Designing a minibinder for ferrous iron transport protein A

The target is ferrous iron transport protein A from a candidate division WOR-3 bacterium.

Target sequence: MSLDEARIDDVVVVKSINAGQRALRRLMSLGINIGDRVRVLHFGPFKGAILVEDLDSGVKVALGRGLARKIIVEHAKYN

Starting binder sequence: SFEEEVEELERQWDKLMKEYEYILKNGKPKDRERKLRRIKRQMARLIRRYLKLAAKYYKEKEGKPQPIGFLDKDGKLLFEDEYEEEEQ

In silico complex, binder last:
């Protein structure tokens, strides 16, 4: 599933990022990597912008809907 | 309140998006780019305001500063606390 399909408080694991190299470098520089657990915190006012927290790095990032659609995730199994 | 301020930002955003779409459809080539750039700057201001609100809200909720950035489809990053977009 893509990240933009997740719901508030979902914890998902990033499986792949099908975005351009600039977007990949920016996510990695912010500490968001493939394999990380990400929690959805809030939907922003910008037509489905998604505020997420990377649970492994501790950063919070708002992602535009277009970028979130390119991030492939799975629901985390429970602990 | 956080929710009230976010709702205000959403209303302003929707207004700018309608203006943006109108100019894409109907704008003259020479005027179109300048009008779209002005609207994009205003949209960036709204994004920065939202990020400041969210950082404040989560700082209060979690008790520590929360640097929050925004990434658009192309990987452009907008920060509210430390960064302005650099001019090209």

All structures and outcomes below are computed predictions, untested by experiment.

1. With D14N+P67K, predicted affinity is much higher, and this variant becomes the working design. Binder position 14, in the first helix, makes no lasting target contact before or after, and loop position 67 only grazes target K60 as either proline or lysine. Elsewhere, binder K73 gains contact with target L67, while binder L71 loses target L63. These small shifts do not explain so large a gain.

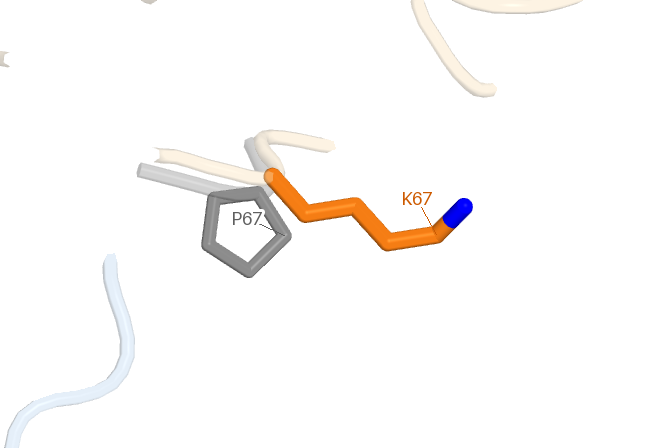
P67K, with no target residue near enough to draw; close-ups show old side chains in gray, new ones in orange and target residues in blue. Only one of the repeated predictions is pictured each time, with dashes for its possible hydrogen bonds; a bond that most other predictions lack is treated as absent in the text.

2. L46A+E62R is predicted to bind far worse and is discarded. In the binder's second helix, L46 lies against target F46, and E62 forms a salt bridge with target K60, despite the nearby negative charge of target E53. The variant cannot be placed reliably on the target. Alanine may leave a hydrophobic gap, and arginine may repel K60.

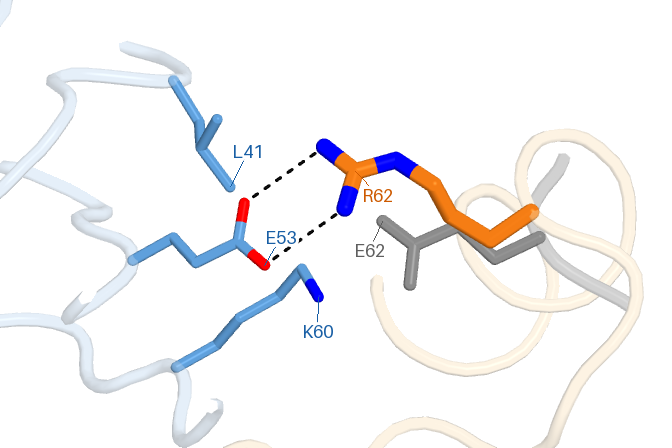
E62R with target L41, E53 and K60.

3. The predicted effect of E3Q+K76E is negative, so the working design stands. E76, in the binder's second strand, gains a salt bridge to target R22, where lysine only brushed target R26. In the first helix, however, Q3 loses the hydrogen bond E3 made to target H42. Binder V6 also loses H42, and binder Y50 loses target G44. The new charge pair apparently fails to offset these losses.

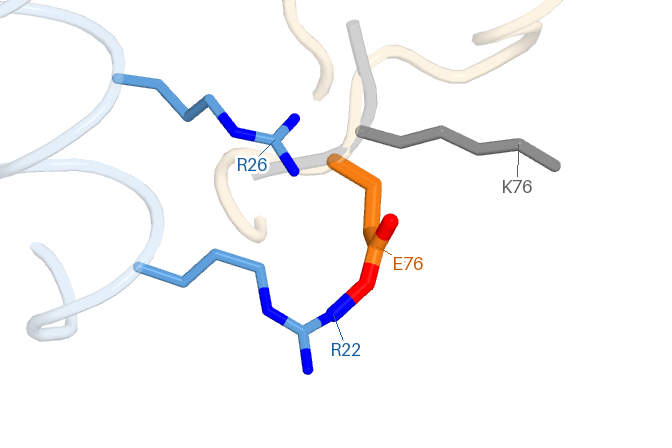
K76E with target R22 and R26.

4. Y58F+G69S is predicted to boost binding and becomes the working design. F58, in the second helix, packs against target L41, L51 and K60 as tyrosine did. S69, in the first strand, preserves backbone hydrogen bonding to target A62, and binder L77 gains contact with target R26. Removing a hydroxyl may suit the leucine patch, and serine may steady a strand better than flexible glycine, but their contributions cannot be separated.

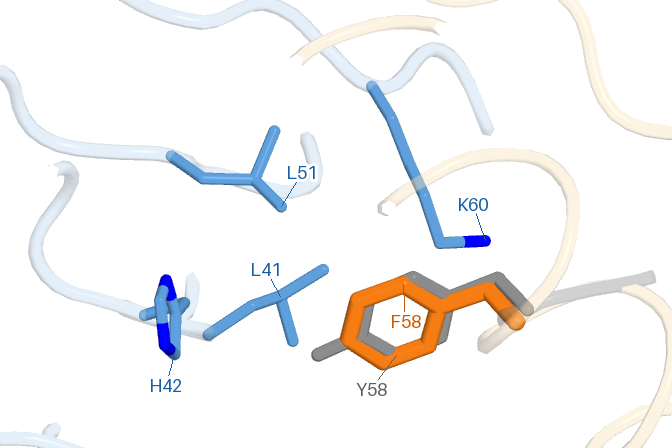
Y58F with target L41, H42, L51 and K60.

5. Predicted affinity is far lower for E10V+F58E, which is dropped. The variant has no dependable bound arrangement. Valine replaces a first-helix glutamate that rests on target P45, and glutamate replaces the ring covering target L41 and L51. Putting a charge against those leucines is a plausible cause, although valine's low helix propensity could contribute.

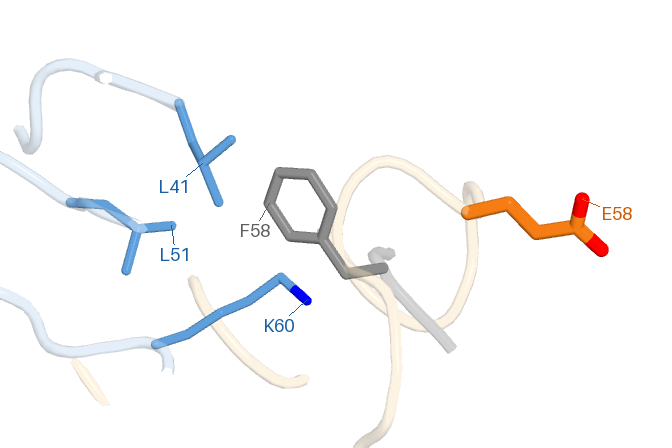
F58E overlaid on the earlier design's pose, with target L41, L51 and K60.

6. W13F+L71Y is predicted to diminish binding sharply and is not kept. Binder W13 packs against target F46. Binder L71, in the first strand, nestles among target R26, L27 and L67 while its backbone hydrogen-bonds to target A62 and G64. The variant's placement is too uncertain to assign new contacts. Tyrosine may crowd the leucine's site, and phenylalanine may cover F46 less well.

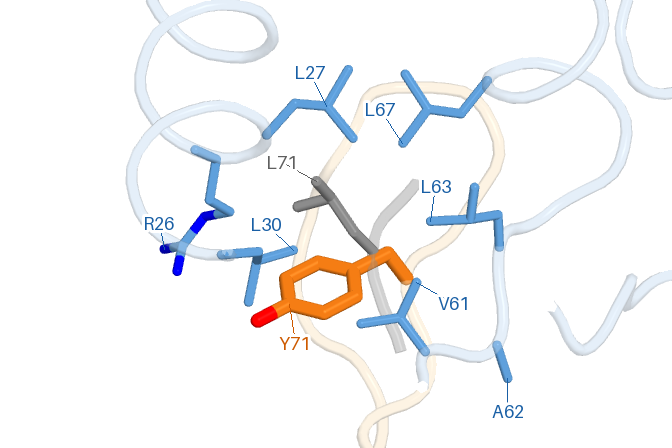
L71Y with target R26, L27, L30, V61, A62, L63 and L67.

7. For Q66W+L77Q, the predicted effect is strongly negative, and the working design is unchanged. In the binder's loop, W66 leans on target K60 but lacks glutamine's hydrogen bond to it. In the second strand, Q77 scarcely reaches target R26, against which leucine packed. Binder F70 gains target A49, but binder E3, F58 and K73 lose their contacts with target H42, K60 and L67, respectively, suggesting a widespread loosening.

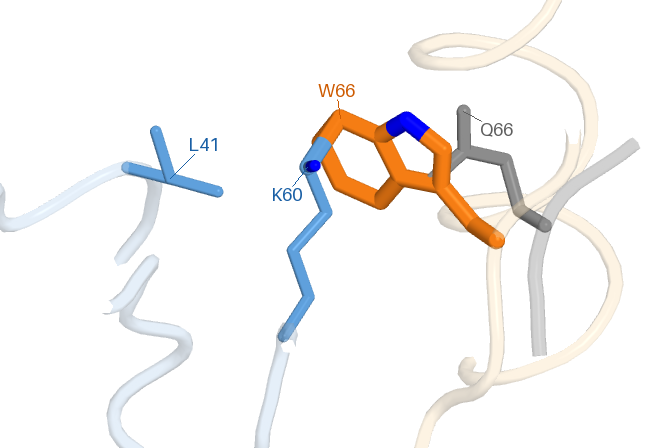
Q66W with target L41 and K60.

8. E10F+F58H is predicted to bind much worse and is set aside. Binder F10 still rests on target P45. Binder H58 keeps target K60 and hydrogen-bonds to target H42, but gives up target L41 and L51. Binder E3 and V6 also lose their target contacts. As with F58E, a polar residue seems a poor match for the leucine patch, though position 10 changes in both variants too.

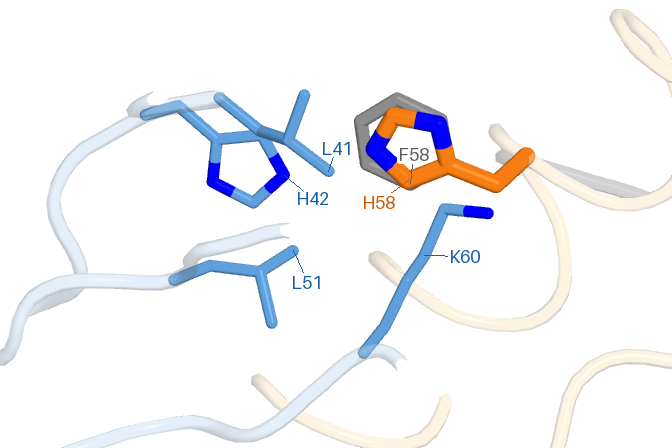
F58H with target L41, H42, L51 and K60.

9. I68V+K73D lowers predicted affinity and is not carried forward. Both positions lie in binder loops. V68 still packs against target K60, while D73 touches target G66 and hydrogen-bonds to its backbone but loses lysine's contact with target L67. Binder S69 gains backbone bonding to K60, and binder E3 loses its bond to target H42. The new hydrogen bonds evidently do not compensate.

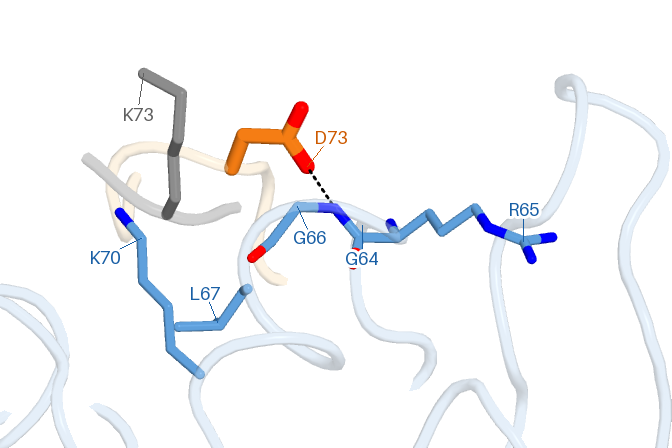
K73D with target G64, R65, G66, L67 and K70.

10. F2N+S69M is predicted to diminish binding, so the working design stays. Binder M69 retains backbone bonding to target A62 and reaches target L30, while binder I68 gains target V61. Binder N2, however, loses phenylalanine's packing against target H42, and neighboring E3 and V6 lose H42 as well. The aromatic ring may help anchor the start of the first helix.

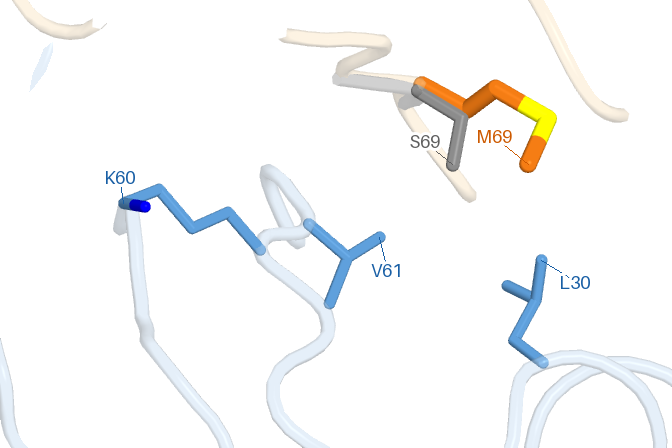
S69M with target L30, K60 and V61.

11. With V6S+W13Y, predicted affinity is essentially unchanged, and the variant is not adopted. Binder S6 only skims target H42 and P45, where valine packed, while binder Y13 maintains tryptophan's contact with target F46. Valine's packing thus seems dispensable here, and tyrosine appears an adequate partner for F46.

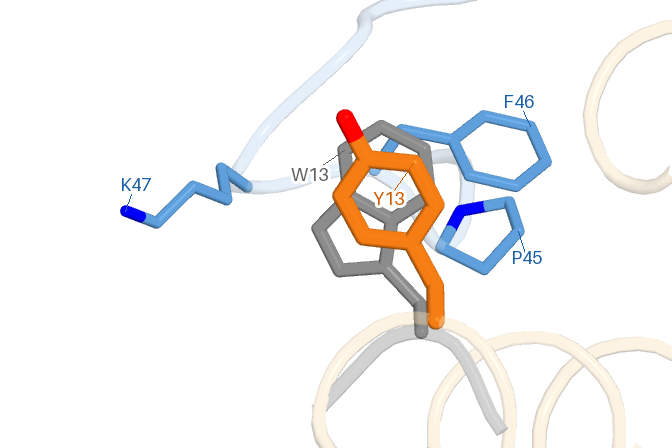
W13Y with target P45, F46 and K47.

12. The predicted effect of E10W+W13F is negative, and neither substitution is kept. Binder W10 extends over target G44 as well as P45, but binder F13 makes no stable target contact. Losing the contact with target F46, which tyrosine preserved, may explain the decline. Phenylalanine could be too short, or bulky W10 could displace it.

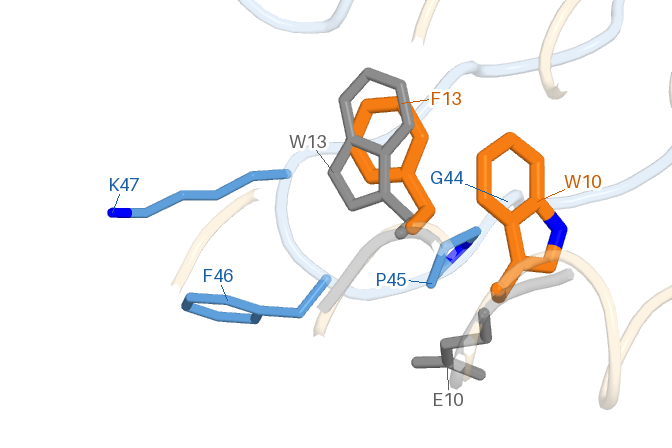
E10W+W13F with target G44, P45, F46 and K47.

13. E10D alone is predicted to bind better and becomes the working design. Binder D10 still packs against target P45 and adds a hydrogen bond to the backbone of target F46, although binder Y50 loses target G44. The charge is unchanged, so the shorter side chain probably helps by placing its carboxylate where the loop's backbone can donate a hydrogen bond.

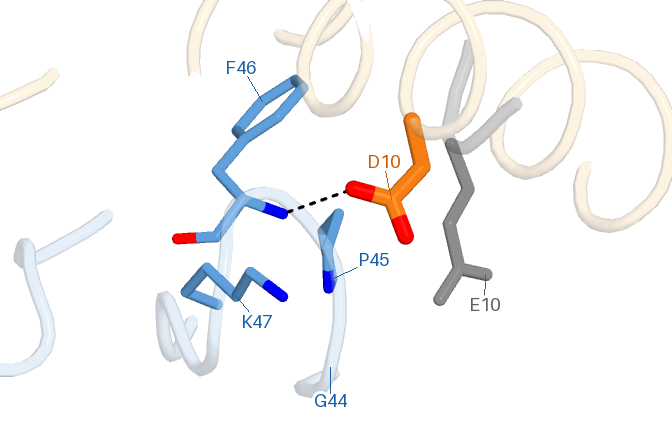
E10D with target G44, P45, F46 and K47.

14. On its own, K73D gives lower predicted affinity and is rejected. Binder D73 again hydrogen-bonds to the backbone of target G66 and loses target L67, while binder L71 picks up target L63. Aspartate is therefore unfavorable even without I68V, possibly because lysine's long hydrocarbon stem against L67 is worth more than the hydrogen bond.

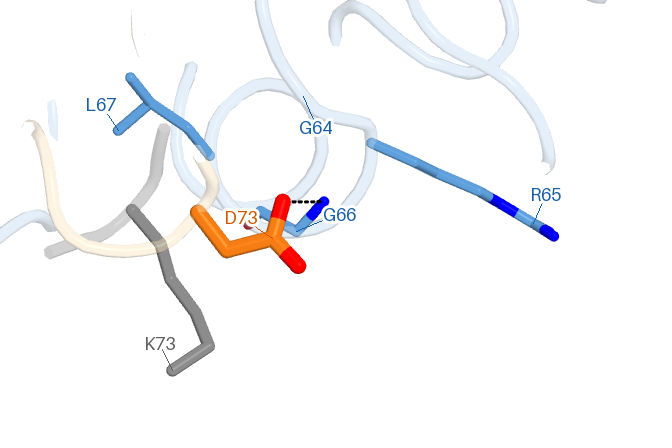
K73D with target G64, R65, G66 and L67.

15. The predicted effect of K64R is neutral, and the working design keeps lysine. This binder loop residue has no persistent target contact, whereas arginine approaches the similarly charged target K60. Any repulsion appears minor, perhaps because the charges are exposed to solvent.

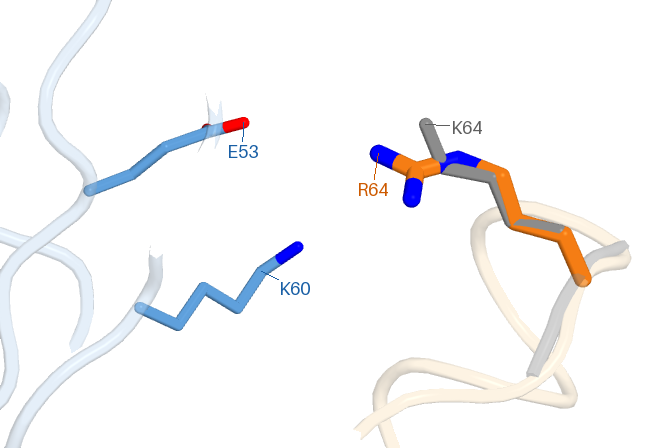
K64R with target E53 and K60.

16. K30P is predicted to bind about as well as the working design and is not retained. Neither residue engages the target. The position lies at the start of the binder's second helix, where proline is often tolerated.

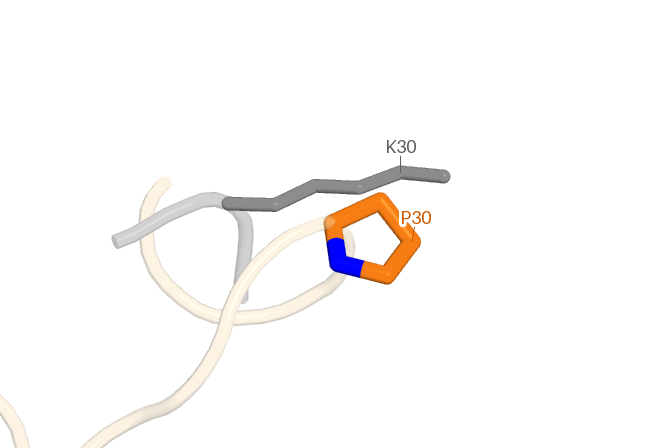
K30P, with no target residue close enough to draw.

The best design carries E10D+D14N+Y58F+P67K+G69S. Its interface is confidently modelled, and its predicted affinity is far higher than the starting binder's.

Final binder sequence: SFEEEVEELDRQWNKLMKEYEYILKNGKPKDRERKLRRIKRQMARLIRRYLKLAAKYFKEKEGKPQKISFLDKDGKLLFEDEYEEEEQ

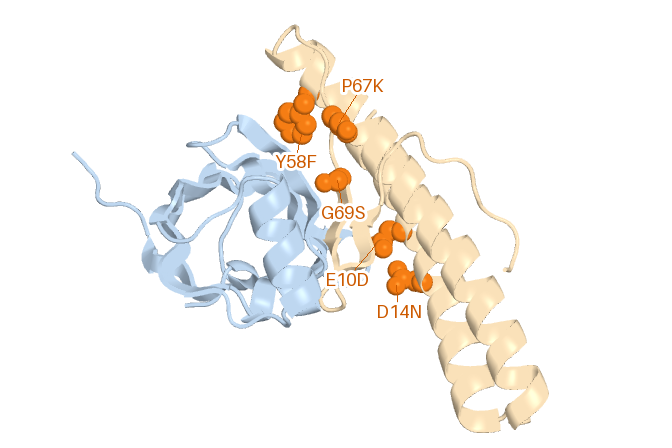
The final complex, with the target in pale blue, the binder in pale orange and side chains that differ from the start as orange spheres.

The predictions favor a binder whose helices cover target H42, P45 and F46. Binder F2, E3 and Y50 meet H42 through aromatic packing and hydrogen bonds. Position 10 does best as aspartate, which bonds to the F46 backbone, while tryptophan or tyrosine at 13 joins binder I47 and Y50 against the F46 ring. Phenylalanine at binder position 58 suits target L41 and L51, and binder E62 and Q66 supply polar partners for target K60.

The predictions also favor keeping the binder strand from S69 to L71 paired with the backbone of target A62 and G64. Beside it, binder L71 and L77 pack against target R26, and binder L71 and K73 against target L67.

Aspartate at binder position 73 is best avoided. Evidence from paired substitutions also argues, less firmly, against polar residues at 2, 58 or 77, phenylalanine at 13, bulky rings at 66 or 71, and a positive charge at 62. A new hydrogen bond or salt bridge seems most useful when the surrounding hydrophobic packing survives.